# Fitting a minibinder to a SnoaL-like domain

How can a binder cover exposed hydrophobic side chains without stranding the charged groups beside them? This site on a SnoaL-like domain-containing protein from Erythrobacteraceae poses that problem: its strands display leucine, valine and isoleucine among arginines and acidic residues.

Target sequence: MSQDIRTLTHAYITAFHNRDIEGVAALMHEDFVLTDPENEALGPRETVLRFISGLFERAGTTLTFLPRTVLVDGARSVIEFGLTIDQDYLEGIDLIEWQDGRMISMRAHLTQRNQQIRERDH

Starting minibinder, 65 residues: LKPFYKIIKTLLESGLSKETIIEVLEIFIRHLIELVDKGIIKKDDSYYKMKEKMEKLIEEYEKKQ

Folding the sequences together gives this model.
Amino acid sequence: MSQDIRTLTHAYITAFHNRDIEGVAALMHEDFVLTDPENEALGPRETVLRFISGLFERAGTTLTFLPRTVLVDGARSVIEFGLTIDQDYLEGIDLIEWQDGRMISMRAHLTQRNQQIRERDH
Amino acid sequence: LKPFYKIIKTLLESGLSKETIIEVLEIFIRHLIELVDKGIIKKDDSYYKMKEKMEKLIEEYEKKQ
Repeated sequence: MSQDIRTLTHAYITAFHNRDIEGVAALMHEDFVLTDPENEALGPRETVLRFISGLFERAGTTLTFLPRTVLVDGARSVIEFGLTIDQDYLEGIDLIEWQDGRMISMRAHLTQRNQQIRERDH
Repeated sequence: LKPFYKIIKTLLESGLSKETIIEVLEIFIRHLIELVDKGIIKKDDSYYKMKEKMEKLIEEYEKKQ
């Protein structure tokens, strides 16, 4: 059963926002690779799931992952997002490649953070 | 501004369409301006170089059509 990339992208956003690790896992290809400011090609799927579970635990009382813009281009999508983890606010871009209804690659970039999470606080 | 140079490279190598690349570059420019407005970065030479780079890229992609 194929689903369009826009619907799949929003399913990922919803699962992440709700800390639904099983929903996130269902949308990941077994060979999934994540590249973000702290990880160069983190993978495969189970390694990334442990990373995300850690984020969900660190969030404490507040986690939001909300799109400002969603673009779809063939088997690729782009999320311009706002992310709140506890008291930290981040903005950035996820560039996602989809295969067989599952994410096979994501490149995540942060354009704003109130504490510059990439490095130490002040 | 180092993250912006890296993400631009990723974007240009992404396989996205010209129209999508332009839209993403416009998002990046808005984010760069927001960083100044929030006092996170200054309007220095590095800021203007980055902004001009993104504006030139948009212009180039519009002309390729």

All structures and binding outcomes here come from computational prediction, not measurement.

Initially, the binder's first helix lies against target Ile93, Arg107, His109 and Thr111, and the following loop meets target Asp73, Arg76 and Leu95. Its second helix runs past target Leu71, Val78 and Glu80 toward Gln112. Each candidate mutates the best binder so far, the current lead, and is compared with it.

## The two helices and the strands beneath them

Would you expect lysine 6 to tyrosine, with arginine 30 to methionine, to destabilise the complex?

Prediction: Yes, it is likely destabilised. Binder Lys6 only grazes target Glu40 and His109, whereas tyrosine rests against target Pro37 and His109. Methionine, however, gives up the salt bridge to target Glu80. That loss may outweigh any relief from repulsion by target Arg68, though the mutations are not separated.

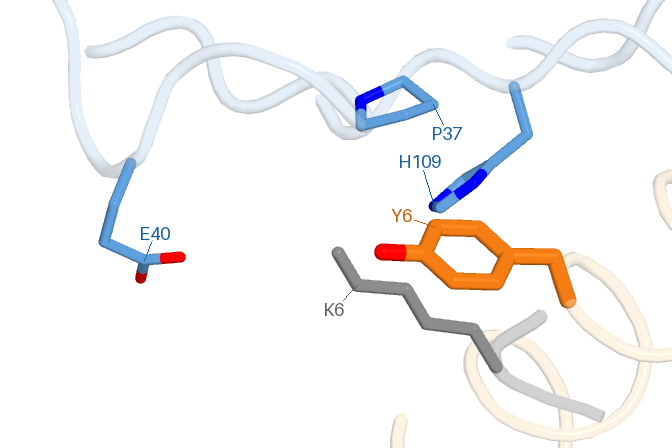
Lysine 6 to tyrosine, with the old side chain gray, the new one orange, and target Pro37, Glu40 and His109 blue. Each close-up shows one of several predicted models, with close polar atoms joined by dashes; only those that persist from model to model count as bonds in the text.

Will the target be bound less tightly after valine 24 to isoleucine?

Prediction: Yes, weaker binding is expected. Both side chains touch target Val78, but binder Gly15 loses its backbone hydrogen bond to target Arg76. The extra carbon may shift how the binder sits.

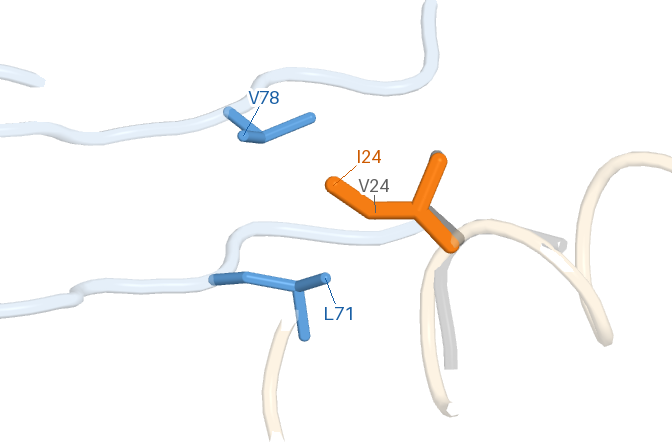
Valine 24 to isoleucine, beside target Leu71 and Val78.

Does isoleucine 27 to leucine improve, impair or maintain binding?

Prediction: It likely impairs binding. Both isomers lie against target Thr69 and Glu80, so the contacts do not explain the difference.

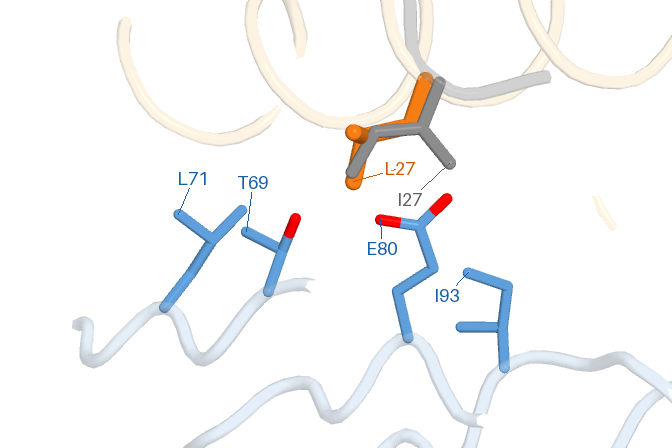
Isoleucine 27 to leucine, with target Thr69, Leu71, Glu80 and Ile93.

Which tag fits threonine 10 to histidine plus serine 14 to tryptophan: better, worse or tie?

Prediction: Tie, so the starting design stays. Histidine keeps threonine's contact with target Arg107 and adds a hydrogen bond. Tryptophan retains the backbone bond to target Arg76 and spreads over that residue, Leu95, Ile96 and Glu97. Perhaps offsetting these gains, binder Gly15 loses its bond to target Arg76, and binder Leu16 leaves target Leu95.

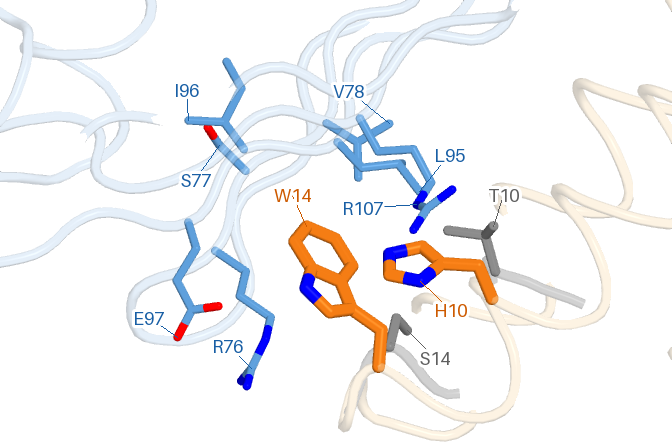
Threonine 10 to histidine and serine 14 to tryptophan, with target Arg76, Leu95, Glu97 and Arg107.

## The ends of the helices

Would you expect proline 3 to leucine to destabilise the complex?

Prediction: Yes, and likely severely. Proline only brushes target Leu110, yet the candidate cannot be placed reliably on the target. So faint a contact does not explain this, although proline's rigid ring may help define the start of the helix.

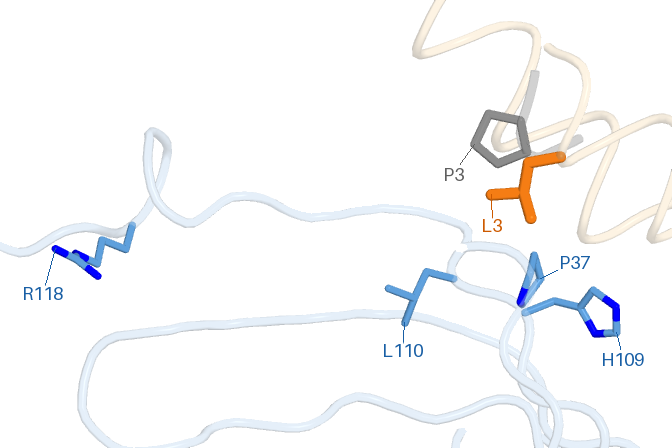
Proline 3 to leucine, near target Pro37, His109 and Leu110.

Will the target be held less tightly after leucine 35 to isoleucine and isoleucine 40 to methionine?

Prediction: Yes, binding is expected to be far weaker. Both original residues lean on target Gln112, and the candidate has no dependable modelled arrangement. Isoleucine's branching near the backbone may suit the helix poorly, but either mutation could be responsible.

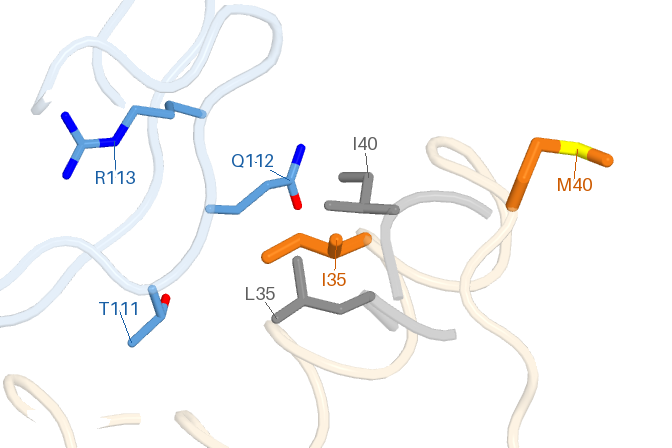
Leucine 35 to isoleucine and isoleucine 40 to methionine, overlaid on the earlier design's pose beside target Thr111, Gln112 and Arg113.

## The connecting loop and its flanking helices

Does lysine 6 to proline, with leucine 16 to phenylalanine, improve, impair or maintain binding?

Prediction: The pair likely improves binding, and both mutations enter the current lead. Phenylalanine keeps leucine's contacts with target Asp73, Arg76 and Leu95 and also reaches target Val78. Binder position 6 stays peripheral, now skimming target Pro37. Fuller coverage of the hydrophobic patch is a plausible cause, but proline may contribute too.

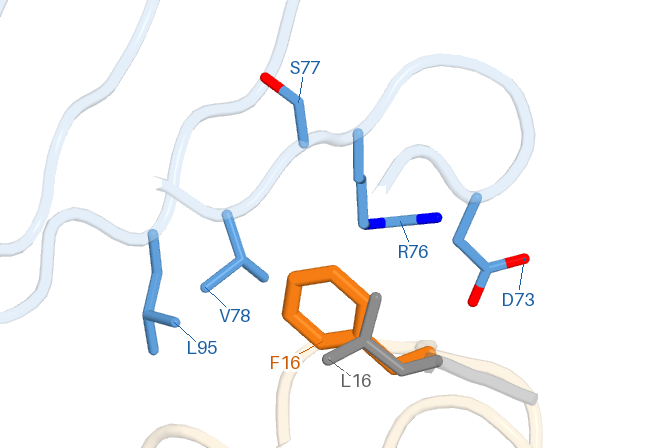
Leucine 16 to phenylalanine, among target Asp73, Arg76, Val78 and Leu95.

Is valine 24 to isoleucine, with lysine 38 to arginine, better, worse or a tie?

Prediction: Worse. Isoleucine again meets only target Val78. Arginine preserves the salt bridge that lysine makes to target Glu91 in the current lead, but brings positive charge near target Arg68. Repulsion may matter, although the isoleucine has already fared worse alone.

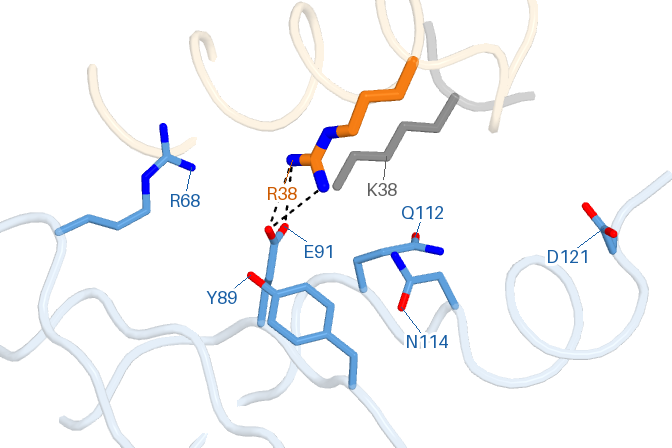
Lysine 38 to arginine, with target Arg68, Glu91 and Gln112.

## The face of the first helix

Would you expect isoleucine 7 to alanine to destabilise the complex?

Prediction: No, the complex is likely stabilised, and alanine is carried forward. Isoleucine touches target Leu95 and His109 in the current lead. Alanine keeps only the latter, while binder Phe28 gains contact with target Thr111. A small residue that favors helices may let the binder settle more comfortably against the strands.

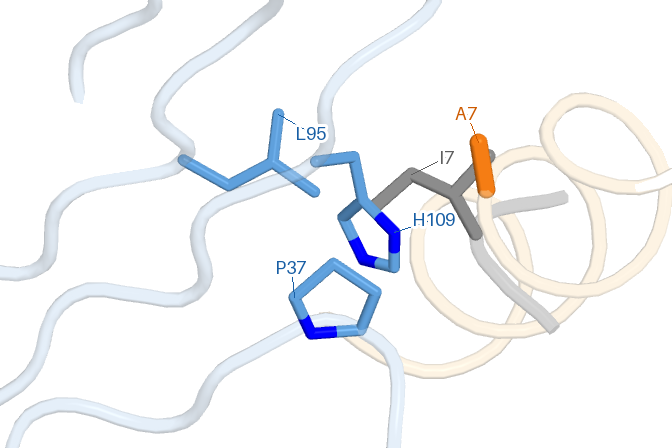
Isoleucine 7 to alanine, near target Pro37, Leu95 and His109.

Will the target be bound less tightly after phenylalanine 4 to tyrosine?

Prediction: Yes, the modelled binding is weaker. Either ring contacts target Thr111, but binder Gly15 loses its backbone bond to target Arg76. Accommodating the added hydroxyl may displace the binder enough to affect the loop.

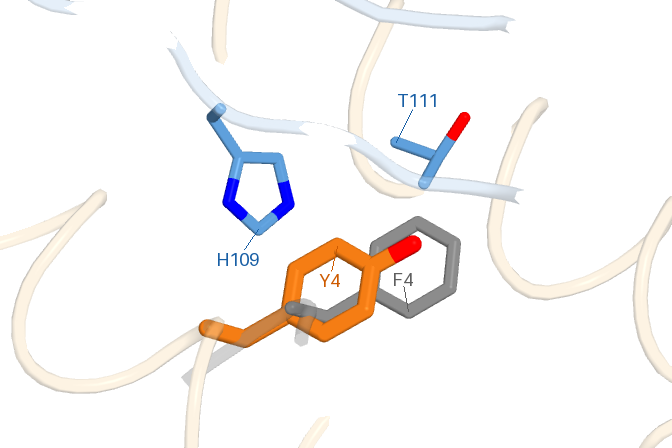
Phenylalanine 4 to tyrosine, beside target His109 and Thr111.

Does proline 6 to glycine, with serine 14 to leucine, improve, impair or maintain binding?

Prediction: The pair likely impairs it. Leucine keeps the backbone bond to target Arg76 and adds contacts with target Leu95 and Arg107, and binder Thr10 also reaches that Leu95. However, glycine loses proline's light touch on target Pro37, and binder Phe28 leaves target Thr111. Glycine's flexibility could weaken the helix, though its effect is not isolated.

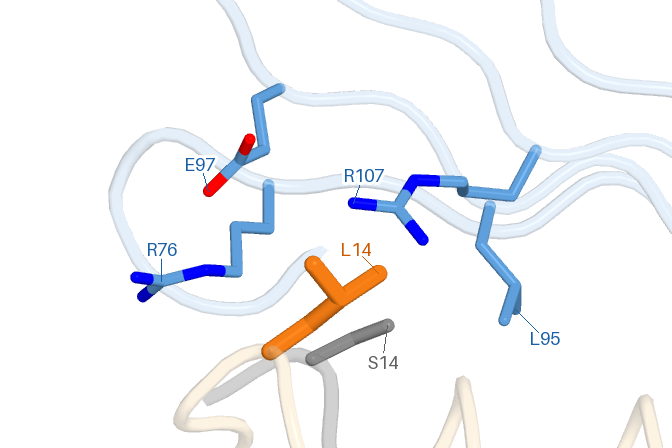
Serine 14 to leucine, with target Arg76, Leu95, Glu97 and Arg107.

## Polar contacts across the site

How would you tag threonine 20 to isoleucine plus glutamate 23 to arginine: better, worse or tie?

Prediction: Tie, and neither is kept. Isoleucine still touches target Asp73 but trades threonine's hydrogen bond to it for contact with target Leu71. Arginine lies against that leucine as glutamate does, and binder Phe16 gains target Ser77. Added packing may balance the lost bond.

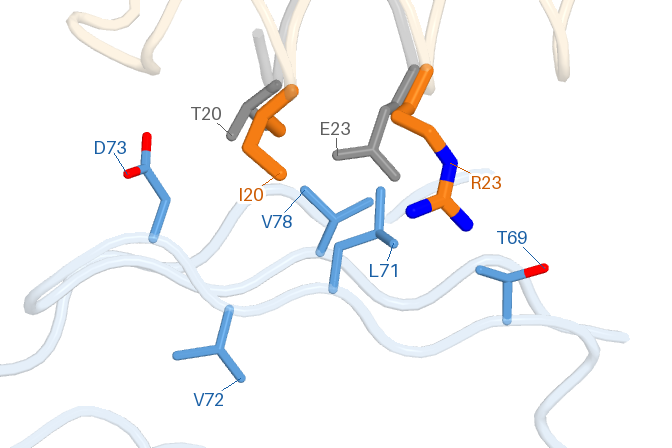
Threonine 20 to isoleucine and glutamate 23 to arginine, near target Leu71 and Asp73.

Would you expect threonine 10 to serine, with isoleucine 40 to lysine, to destabilise the complex?

Prediction: No, it is likely stabilised, and both join the current lead. Serine preserves the contact and hydrogen bond with target His109 but releases target Arg107. Lysine leaves target Gln112 and only skirts target Arg113, Asn114 and Gln115, while binder Phe28 loses target Thr111. These contacts do not explain the gain, although lysine may suit an exposed edge better.

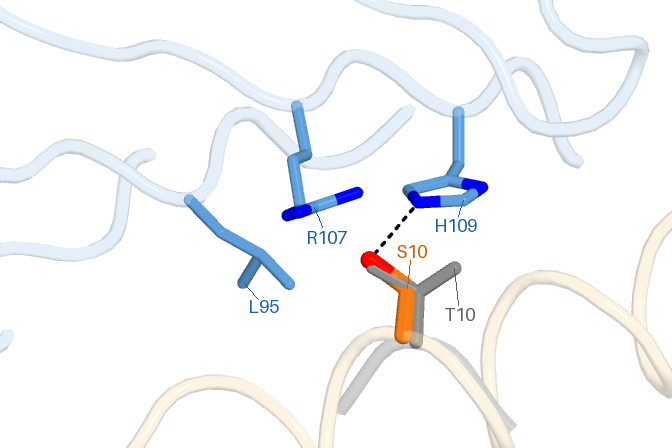
Threonine 10 to serine, with target Leu95, Arg107 and His109.

Will the target be held less tightly after proline 6 to lysine and histidine 31 to glutamine?

Prediction: Yes, a looser hold is expected. Lysine keeps contact with target Pro37 and adds a salt bridge to target Glu38. Glutamine reproduces histidine's hydrogen bonds to target Glu80 and Thr111, but of the two it lies snugly against only Thr111. Losing the flat ring may be costly, as may losing proline.

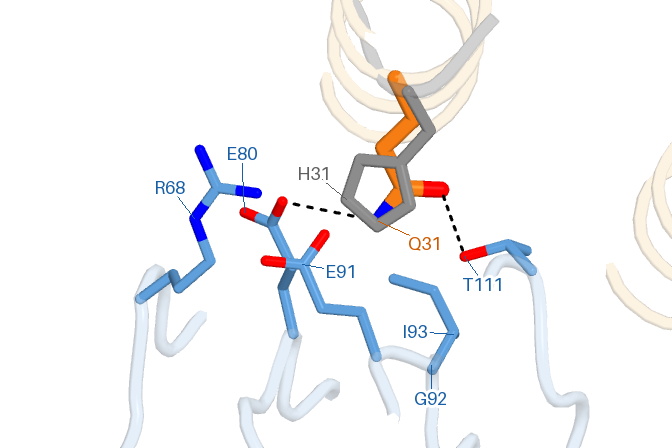
Histidine 31 to glutamine, among target Glu80, Ile93 and Thr111.

## Around target Thr111, Gln112 and Glu80

Does proline 3 to glutamine, with phenylalanine 28 to leucine, improve, impair or maintain binding?

Prediction: The pair likely maintains binding, leaving the current lead unchanged. Where proline makes only glancing contacts, glutamine rests on target Thr111 and hydrogen bonds to its backbone. Binder Lys38 also gains a salt bridge to target Glu91. Leucine largely loses phenylalanine's contact with target Ile93, so gains and losses may cancel. Proline is evidently not indispensable here.

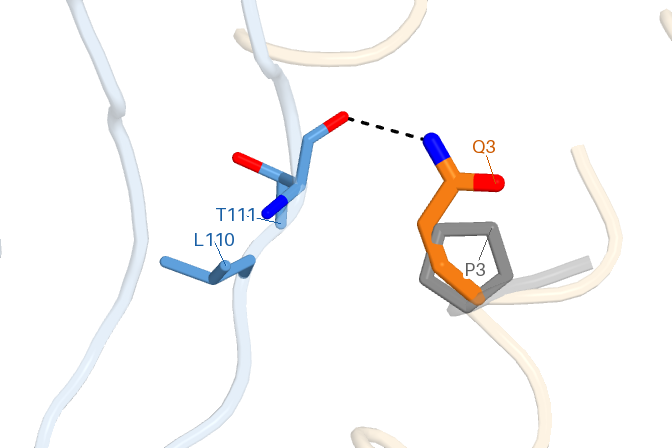
Proline 3 to glutamine, beside target Leu110 and Thr111.

Is phenylalanine 4 to leucine, with lysine 38 to methionine, better, worse or a tie?

Prediction: Worse. The ring's contact with target Thr111 and lysine's hydrogen bond to target Gln112 both disappear, and neither replacement finds a lasting partner. Leucine may lack the reach, and methionine has no amino group to donate that bond.

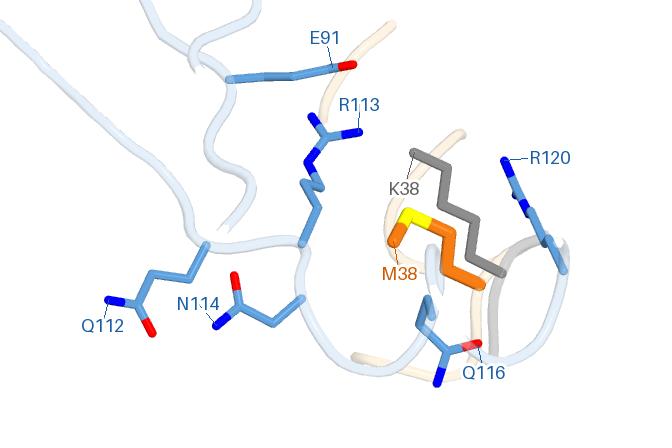
Lysine 38 to methionine, near target Glu91, Gln112 and Arg113.

Would you expect isoleucine 27 to leucine, with arginine 30 to proline, to destabilise the complex?

Prediction: Yes, it is likely greatly destabilised. In the current lead, isoleucine covers target Thr69 and Glu80, and arginine pairs with that glutamate. The candidate yields no trustworthy placement. Proline within a helix breaks backbone hydrogen bonding, which probably compounds the removal of the charge and a leucine already unfavorable alone.

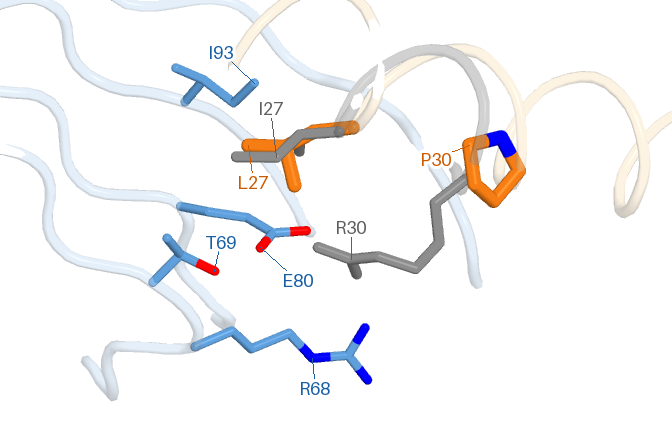
Isoleucine 27 to leucine and arginine 30 to proline, with target Arg68, Thr69, Glu80 and Ile93.

## The whole interface

The best design carries lysine 6 to proline, isoleucine 7 to alanine, threonine 10 to serine, leucine 16 to phenylalanine and isoleucine 40 to lysine. It is predicted to bind far better than the start, with a confidently modelled interface.

Final sequence: LKPFYPAIKSLLESGFSKETIIEVLEIFIRHLIELVDKGKIKKDDSYYKMKEKMEKLIEEYEKKQ

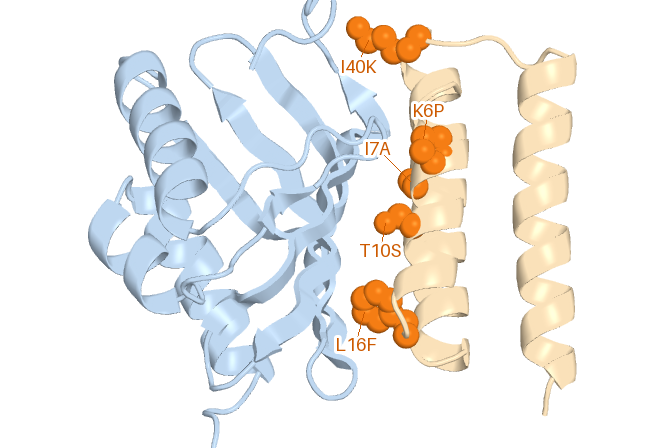
The final complex, with the target pale blue, the binder pale orange and side chains that differ from the start as orange spheres.

Along the binder's first helix, the predictions favor Phe4 against target Thr111 and small residues facing target His109: alanine at 7 and a hydrogen-bonding serine at 10. In the loop, they favor aromatic Phe16 over target Val78 and Leu95. Among the retained mutations, only alanine's benefit is isolated.

The favored design also keeps hydrogen bonds from binder Ser14 to target Arg76 and from binder Ser17 and Thr20 to target Asp73. Its second helix offers hydrophobic Val24, Ile27 and Phe28 to the strands, positive Arg30 and polar His31 to target Glu80, acidic Glu34 to target Arg68, and Leu35 and Lys38 to target Gln112.

The predictions disfavor even conservative changes to tyrosine at binder position 4, isoleucine at 24 and leucine at 27, and strongly disfavor leucine at 3. Paired mutations suggest avoiding the loss of binder Arg30, proline within the second helix, and isoleucine at 35 combined with methionine at 40. Overall, they favor a close fit that preserves the polar partnerships over simply adding bulk or contacts.